Side-chain changes in a nanobody against a COQ10 START domain protein

The starting design is a 123-residue nanobody (VHH) that rests its CDR2, CDR3 and part of its framework against a Coenzyme Q-binding protein COQ10 START domain-containing protein from a Vulcanimicrobiota bacterium. Every structure and every shift in binding here is computed, not measured. Numbering runs sequentially along each chain, without an antibody scheme.

The target sequence, possibly one domain of the protein, is MTEIEIRRQVACPYTRAKELLRDRLQPLADAGASLPQRLSLTFHDRELGKEVEMQFAVARDPMHFDEPWAISWQPEVGGLYPSFHGSLSIRASDTYESARLELHGSYEPPLGAIGKAFDNVLGKHIAEATGARFLDEIASTIEARHLAEEAVKSAGR

The starting binder is QVQLVESGGGLVQAGGSLRLSCAASESISSFHVMGWFRQAPGPEREFVATIDLIRDTIYYRNSVKGRFTISRDNAKNTVYLQMNNMKPEDTAVYYCAASLGEDVVRPEKFDYWGQGTQVTVSS

This is the structural model for those sequences.
Amino acid sequence: MTEIEIRRQVACPYTRAKELLRDRLQPLADAGASLPQRLSLTFHDRELGKEVEMQFAVARDPMHFDEPWAISWQPEVGGLYPSFHGSLSIRASDTYESARLELHGSYEPPLGAIGKAFDNVLGKHIAEATGARFLDEIASTIEARHLAEEAVKSAGR
Amino acid sequence: QVQLVESGGGLVQAGGSLRLSCAASESISSFHVMGWFRQAPGPEREFVATIDLIRDTIYYRNSVKGRFTISRDNAKNTVYLQMNNMKPEDTAVYYCAASLGEDVVRPEKFDYWGQGTQVTVSS
Repeated sequence: MTEIEIRRQVACPYTRAKELLRDRLQPLADAGASLPQRLSLTFHDRELGKEVEMQFAVARDPMHFDEPWAISWQPEVGGLYPSFHGSLSIRASDTYESARLELHGSYEPPLGAIGKAFDNVLGKHIAEATGARFLDEIASTIEARHLAEEAVKSAGR
Repeated sequence: QVQLVESGGGLVQAGGSLRLSCAASESISSFHVMGWFRQAPGPEREFVATIDLIRDTIYYRNSVKGRFTISRDNAKNTVYLQMNNMKPEDTAVYYCAASLGEDVVRPEKFDYWGQGTQVTVSS
């Protein structure tokens, strides 16, 4: 019921995409940094209200050097939106010429009256849309760096 | 030659507020990342808050999020750090930094530094 799974293809060869993912996340985890992301959420092609800023926290399981990465987010203090806790992995495509980000985990409604008022369908949609935006930001950053690196190689040494 | 000049430091009581300013000698749009680091007595200079000026993405150290706000004014070539609900552990020399590269948190990746401004939070 509260579990979600989100996937995003990454236009970057798997081995390089995995390195770029680590390069992006490791410094944030080491510095104890949060990644804010602004979201404008829609449901059935209709906006659900005003833009919401979410704070993403990244941590690494000591038993897994590269992945899965522990990912959590929560709204600003006192927010009405659900929180999330889960893991981020990167998988190879069939040919290793591209990769796929996978985010697995569960969302938690706010406790108390606010949590009781949440529609399970809307709550799941919010969590999925938030996760999709997070994955899209990560994938786009990897893809942009990969394209820049390929352009340098094509221009010479 | 790029110069970064911090101002706004000083002494504040716990729970109080300060606003730091960092004026750049040239357009801040020429940098990729700009922001604030701090150094307490000891060897480590730690990340506080930075802006990726190209993507307009803001990063905060977890211990300051919700209390500190970084902002910029391109017309004045200035970046600000509004520090609210200050705590004694926020006591440090605060440095403005700027980078031509895309790293947002590692101080060794920043190309330009101010001279620092002392912030002291008394209990």

The binder grips a target helix and the strand after it. In CDR2, Tyr59 lies against target Leu28 and Leu35. In CDR3, Val105 covers target Pro27 and Ala31, and Arg106 also meets Pro27. From the framework, Phe47 touches target Ala31 and Ala33, Tyr60 and Asn62 pair their backbones with target Ser34 and Gly32, and Arg61 and Lys65 add hydrogen bonds. Each trial changes the best binder so far, called the parent.

How is the favourability of binding affected by Arg55Gly, Thr57Ile and Ser99Thr together? It is predicted to go down. Arg55 in CDR2 and Ser99 in CDR3 have no lasting hold on the target, and Thr57 in CDR2 only grazes target Pro36. The variant cannot be placed reliably, and these sparse contacts do not explain the loss. The starting design remains the parent.

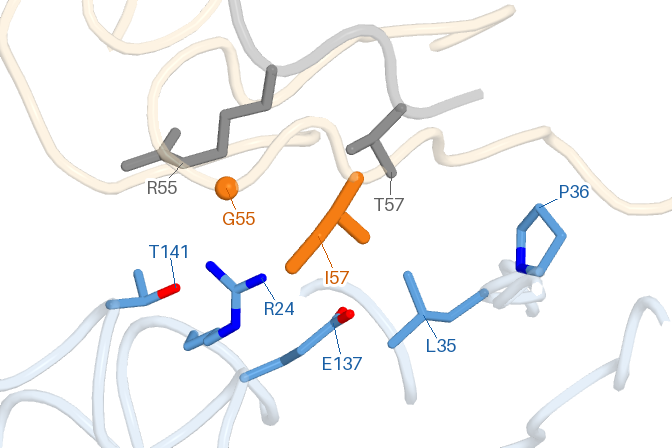
Thr57Ile and Arg55Gly near target Leu35, Pro36 and Glu137, with old side chains gray, new ones orange and target residues blue. Here and below, any dashes link polar atoms that lie close in one sampled model; the text follows the consensus of the predictions, so the two can differ.

Are Tyr59Trp, Val104Leu and Arg106Gln expected to enhance or reduce affinity? They are expected to enhance it. Trp59 keeps the tyrosine's contacts with target Leu28 and Leu35 and extends to Ala33 and Ser34. In CDR3, Leu104 settles against target Leu28, which valine scarcely reached, while Gln106 stays on Pro27. Binder Arg55 gains a hydrogen bond to target Thr141, though Arg61 and Asn62 lose some contacts. Larger hydrophobic side chains plausibly cover the Leu28 patch better. All three changes pass into the new parent.

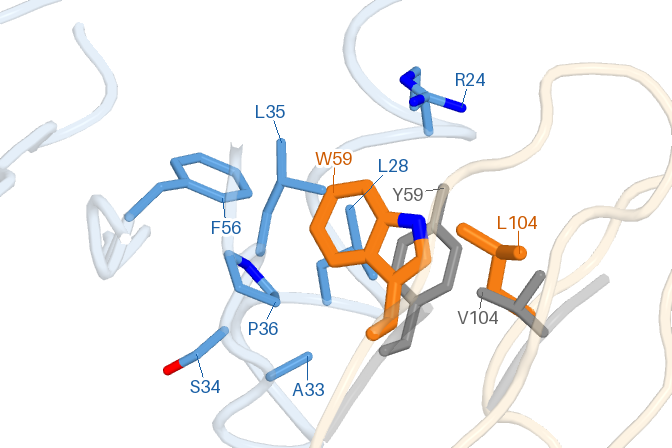
Tyr59Trp and Val104Leu beside target Leu28, Ala33, Ser34 and Leu35.

Would dropping Trp59Tyr from the panel mean missing a better binder? No, its predicted binding declines. Without the indole spanning target Leu28, Ala33, Ser34 and Leu35, the model finds no dependable placement. This lone reversal shows that tryptophan contributes, probably through its broader nonpolar face, so Trp59 stays.

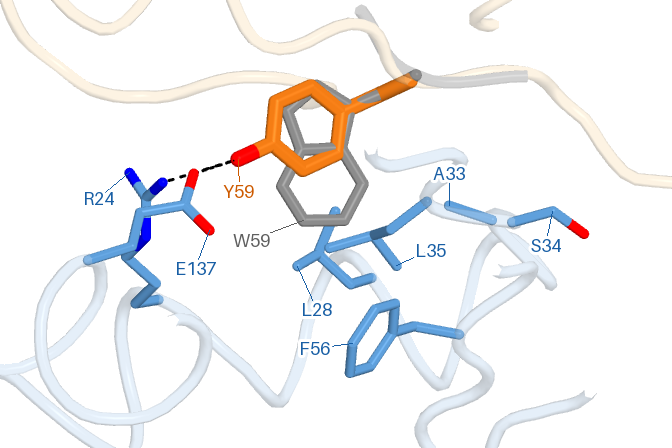
Trp59Tyr with target Leu28, Ala33, Ser34 and Leu35.

After Val105Pro, does binding go down? Yes, it is predicted to fall steeply. Val105 nestles among target Pro27, Leu28 and Ala31, whereas the proline variant has no clear binding position. Proline removes a backbone NH and restricts the chain, so it may distort this part of CDR3. The parent keeps valine.

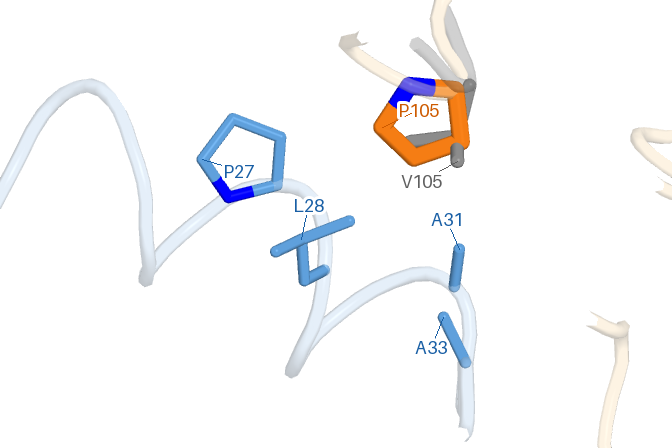
Val105Pro with target Pro27, Leu28 and Ala31.

How does binding shift, if at all, with Ile58Tyr, Trp59Tyr and Leu104Val? It shifts far downward in the prediction. Ile58 in CDR2 only skims target Ser34, Leu35 and Pro36, but the other two changes shrink side chains that cover target Leu28. No trustworthy complex emerges, so the share due to Tyr58 is unknown. The parent stands.

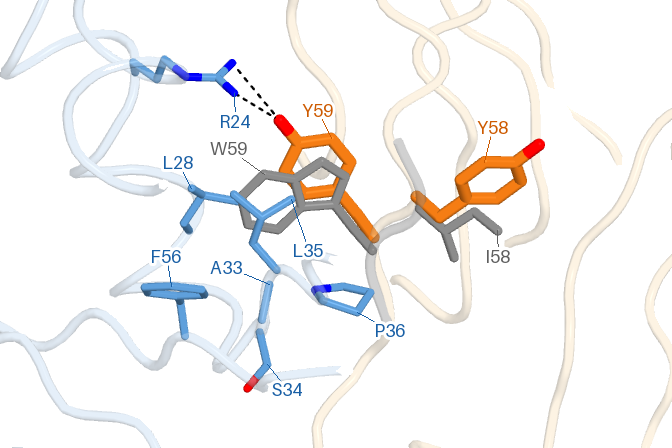
Trp59Tyr and Ile58Tyr near target Leu28, Ser34, Leu35 and Pro36.

What would Thr57Asp be expected to do to the strength of binding? Probably weaken it. Thr57 sits just within reach of target Leu35 and Glu137. The variant's position is uncertain, but a carboxylate between a greasy side chain and another acid would plausibly be both poorly solvated and repelled. Threonine is kept.

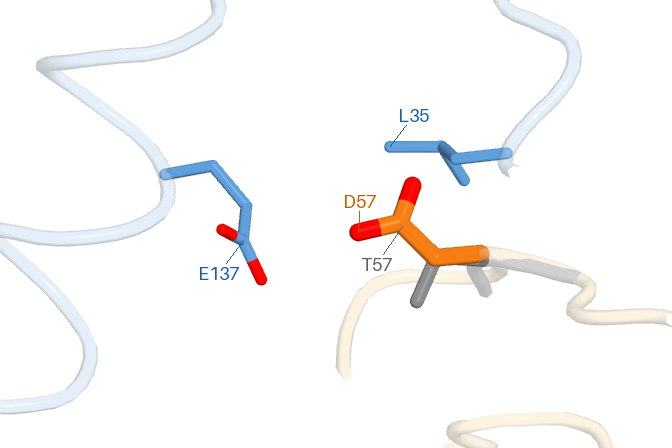
Thr57Asp with target Leu35 and Glu137.

How do Ile58Pro, Trp59Tyr and Leu104Val affect the favourability of binding? It goes down, as modelled. The cover over target Leu28 again shrinks, now with a proline that could disturb the backbone beside the target strand. The variant cannot be located with confidence, and proline's own effect is inseparable from the rest. None is kept.

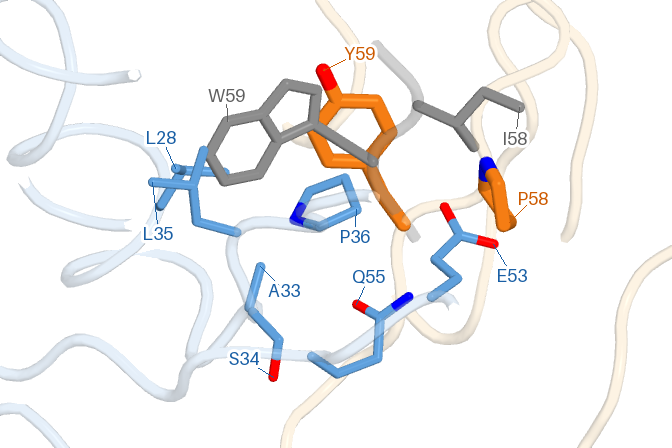
Trp59Tyr and Ile58Pro near target Leu28, Ser34, Leu35 and Pro36.

Is the combination of Trp59Phe, Glu102Met and Val105Leu expected to enhance or reduce affinity? It is expected to reduce it sharply. Phenylalanine offers less surface than tryptophan, leucine may crowd valine's niche at target Pro27 and Ala31, and methionine removes a CDR3 charge that lightly touches target Arg145. With no reliable structure and three changes at once, these remain possibilities. The parent is unchanged.

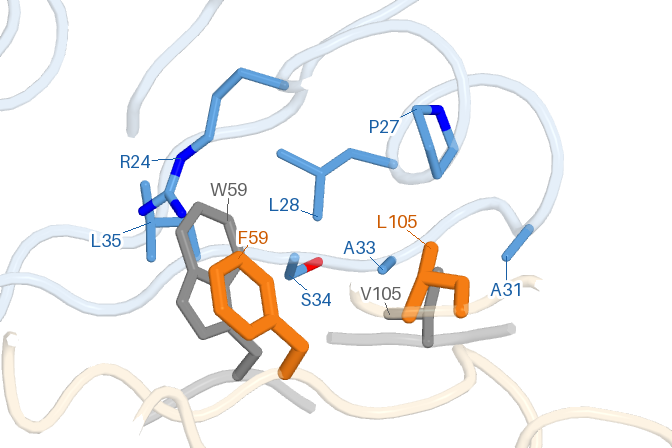
Trp59Phe and Val105Leu with target Pro27, Leu28, Ala31 and Leu35.

Would passing over Ile58Val, Glu102Asp and Gln106Tyr mean missing a better binder? Yes, this variant is predicted to bind better. Val58 rests properly against target Pro36. Asp102 lies against target Arg145, forms a salt bridge with it, and hydrogen-bonds through its backbone to target Arg24. Binder Asp103 also pairs with Arg145. Tyr106 stays on target Pro27 and adds a hydrogen bond to Asp30, while binder Arg55 loses its bond to Thr141. The trial cannot divide the credit, and all three changes enter the parent.

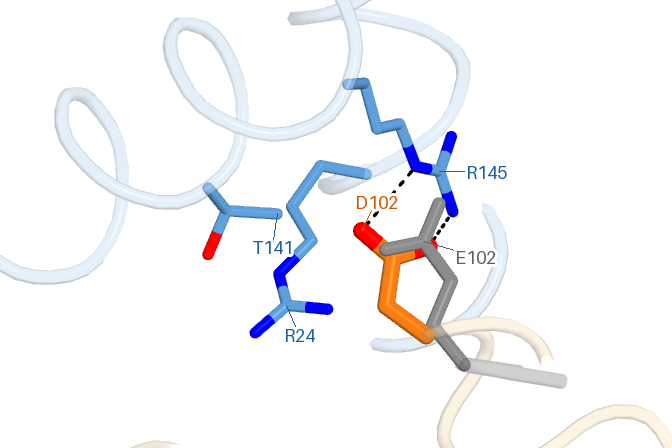
Glu102Asp with target Arg24, Thr141 and Arg145.

Does binding go down after Tyr106Gln? No, the prediction goes up instead. Glutamine keeps the contact with target Pro27 and gives up the hydrogen bond to Asp30. The contacts do not explain the gain, although an exposed hydrogen bond is often worth little because water competes for it. The preceding improvement therefore probably came from Val58, Asp102 or both. Gln106 is carried forward.

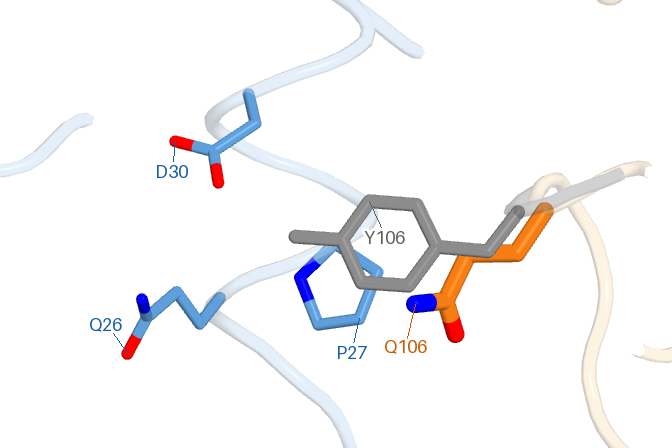
Tyr106Gln with target Gln26, Pro27 and Asp30.

Which way, if any, does binding shift with Thr57Leu, Trp59Tyr and Asp102Glu? It is computed to shift far downward. Leucine adds bulk near target Leu35 and Glu137, tyrosine replaces the indole on Leu28 and Leu35, and glutamate lengthens the acid paired with Arg145. The variant has no convincing placement. Trp59Tyr is already unfavourable alone, so Leu57 need not be at fault. The parent stays.

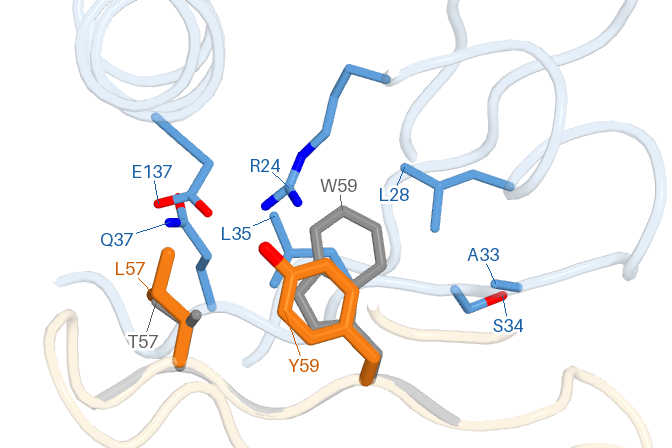
Trp59Tyr and Thr57Leu, laid onto the earlier design's pose, near target Leu28, Leu35 and Glu137.

What should we expect Thr57Asp, Trp59Tyr and Val105Tyr to do to binding? Probably weaken it greatly. The first two each lowered predicted binding alone, and the third puts a large ring where compact valine meets target Pro27 and Ala31. Crowding is plausible, but the model cannot settle on a complex, and Tyr105 is not tested separately. All three are discarded.

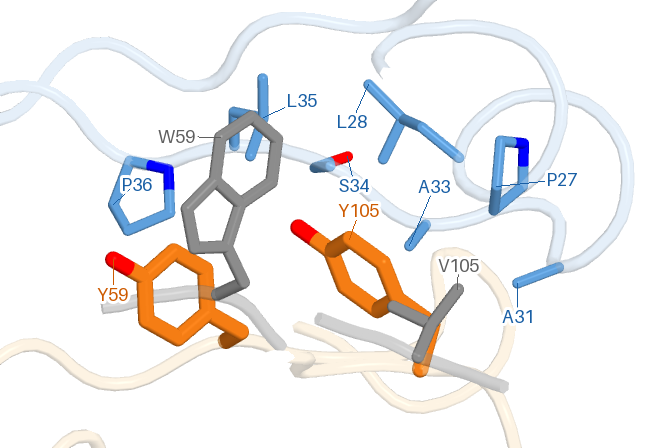
Val105Tyr and Trp59Tyr with target Pro27, Leu28, Ala31 and Leu35.

How is the favourability of binding affected by Thr57Leu, Val58His and Asp102Glu? The computed favourability drops. Leu57 makes firmer contact with target Leu35, but His58 only brushes Pro36, where valine sat snugly. Glu102 retains the salt bridge to target Arg145 while losing the close packing there and the backbone bond to Arg24. Binder Asp103 also loses Arg145, and Leu104 leaves Arg24. These losses seem to outweigh the gain, and the parent holds.

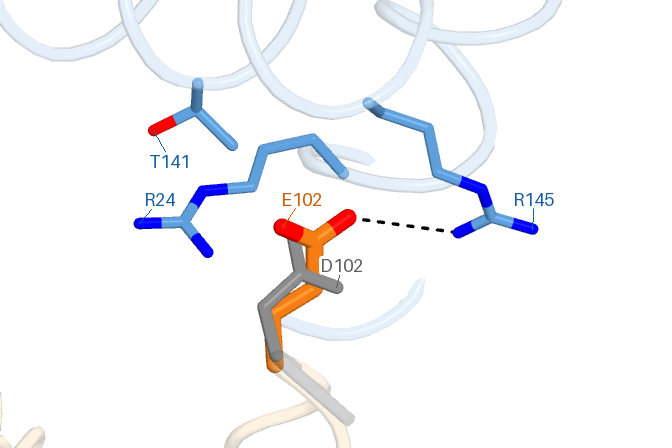
Asp102Glu with target Arg24, Thr141 and Arg145.

Should Val58Ala, Trp59Tyr and Gln106Met enhance or reduce affinity? They are expected to reduce it greatly. Ala58 hardly reaches target Pro36. Tyr59 lies against target Leu35 and Pro36 and hydrogen-bonds to Glu137, but it abandons Leu28, as does binder Leu104. Met106 meets target Pro27 just as glutamine did. The new hydrogen bond appears to be poor compensation for uncovering Leu28, and none of the changes is adopted.

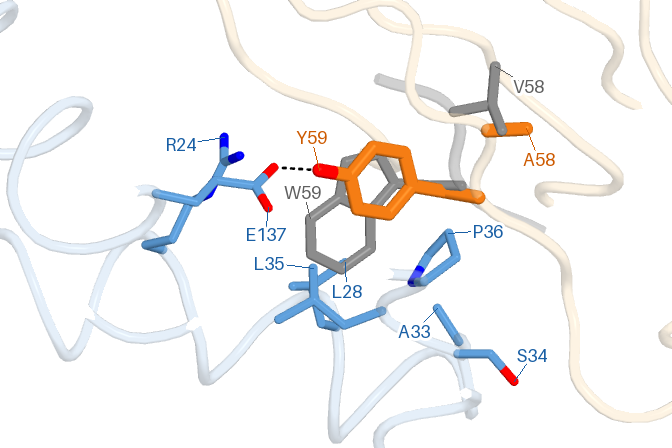
Trp59Tyr and Val58Ala with target Leu28, Leu35, Pro36 and Glu137.

Would leaving out the variant with Trp59Tyr, Asp102Glu and Leu104Val mean missing a better binder? No, predicted binding declines steeply. Tyr59 touches target Leu28 and Pro36 but loses Ser34 and Leu35. Glu102 keeps only the salt bridge to target Arg145, and Val104 falls short of Arg24 and Leu28, both of which leucine reached. Binder Val58 and Tyr60 also come off Pro36, suggesting a broadly loosened fit despite new framework contacts from Phe47 and Lys65. The parent is retained.

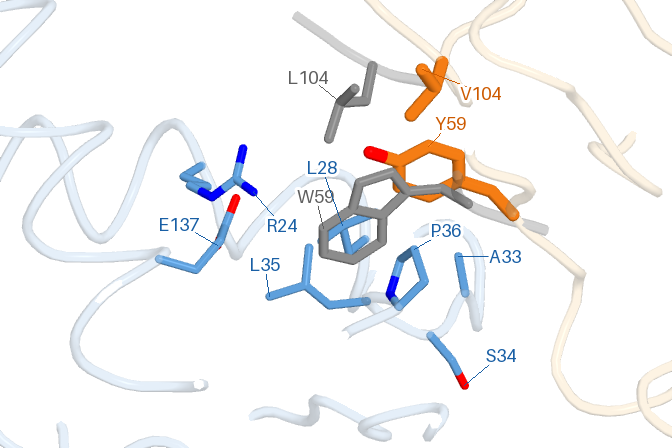
Trp59Tyr and Leu104Val near target Arg24, Leu28, Leu35 and Pro36.

After Asp102Glu alone, does binding go down? Yes, it does in the prediction. Glutamate preserves the backbone bond to target Arg24 and the salt bridge to Arg145, but no longer lies snugly against Arg145, and binder Asp103 loses its own bridge. The charge is the same, so the difference probably lies in how the side chain fits. Asp102 stays.

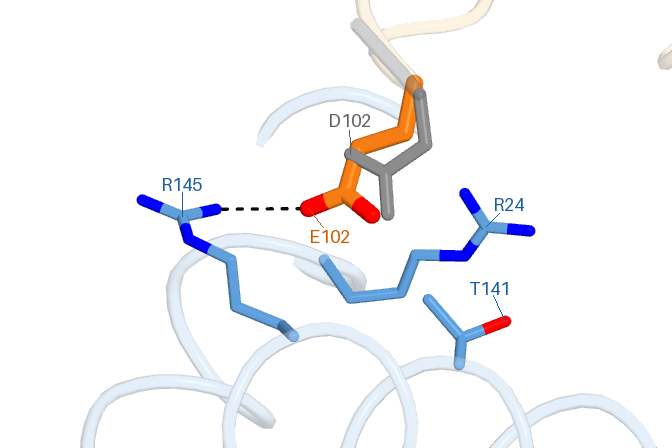
Asp102Glu beside target Arg24, Thr141 and Arg145.

How does binding shift, if at all, with Arg55Gly? The modelled shift is steeply downward. In this parent, Arg55 lies along target Glu137, forms a salt bridge with it, and hydrogen-bonds to its backbone and to Ser140. Glycine offers none of this and may also loosen CDR2. Binder Asp52 gains a salt bridge to target Arg24, but Asp103 loses Arg145. Arginine is kept.

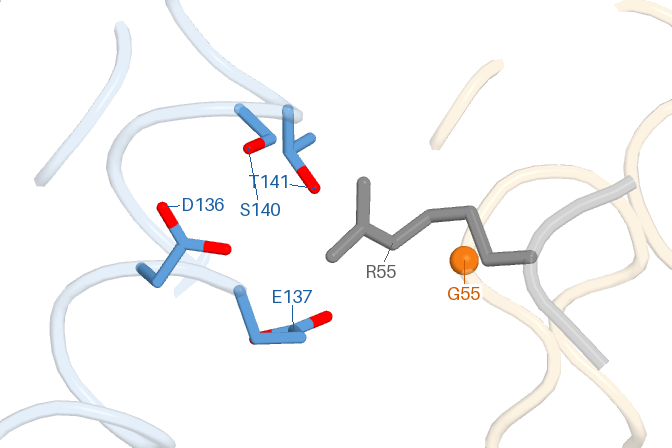
Arg55Gly with target Glu137, Ser140 and Thr141.

What would you expect Asp102Phe to do to the strength of binding? Probably strengthen it. Phenylalanine gives up the salt bridge but keeps the backbone bond to target Arg24, and its ring spreads across Ala144, Arg145 and Ala148. Small alanines and the arginine's hydrocarbon stem make a shelf suited to a flat ring, and binder Asp103 still pairs with the charge. Since aspartate also outdid glutamate, close packing seems to matter more here than charge. Phe102 is adopted.

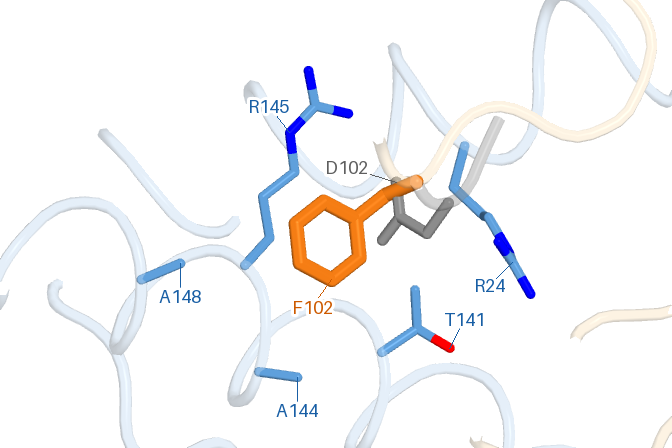
Asp102Phe with target Arg24, Ala144, Arg145 and Ala148.

This variant is the best overall, and is predicted to bind far better than the start, with a confidently modelled interface. It carries Ile58Val, Tyr59Trp, Glu102Phe, Val104Leu and Arg106Gln.

Its sequence is QVQLVESGGGLVQAGGSLRLSCAASESISSFHVMGWFRQAPGPEREFVATIDLIRDTVWYRNSVKGRFTISRDNAKNTVYLQMNNMKPEDTAVYYCAASLGFDLVQPEKFDYWGQGTQVTVSS

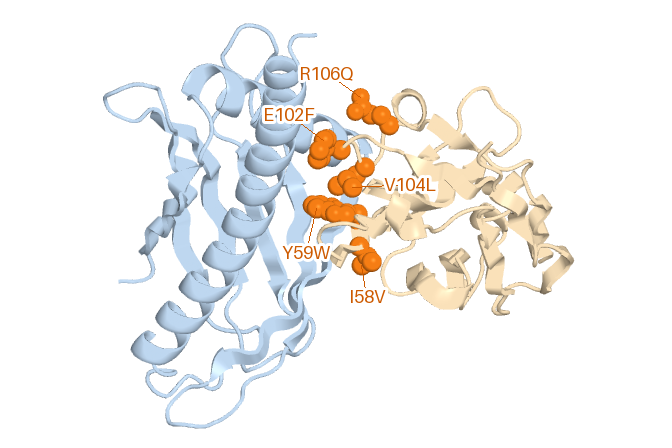
The whole final complex, with the target pale blue, the binder pale orange and side chains that differ from the start as orange spheres.

For this target, the predictions favour broad hydrophobic cover of Leu28 and Leu35. Binder position 59 wants tryptophan, which also reaches target Phe56 in the final model. Leu104 over target Arg24 and Leu28 and Val58 on Pro36 fit well, though neither was tested alone. Compact Val105 suits target Pro27 and Ala31, with glutamine preferred to tyrosine beside it at 106.

On the target's other contacted helix, the predictions favour an aromatic ring at binder position 102 across Ala144, Arg145 and Ala148, with Asp103 supplying the salt bridge. They also favour the long hydrogen-bond donor Arg55, which meets target Ser140 and Thr141 in the final model. Binder Asp52 pairs with target Arg24, and framework Tyr60 and Asn62 retain their backbone pairing with target Ser34 and Gly32.

In the binder, the predictions argue against a smaller ring at 59, glycine at 55, aspartate at 57, glutamate at 102 and proline at 105. They also caution against prizing an extra hydrogen bond or salt bridge over a close fit.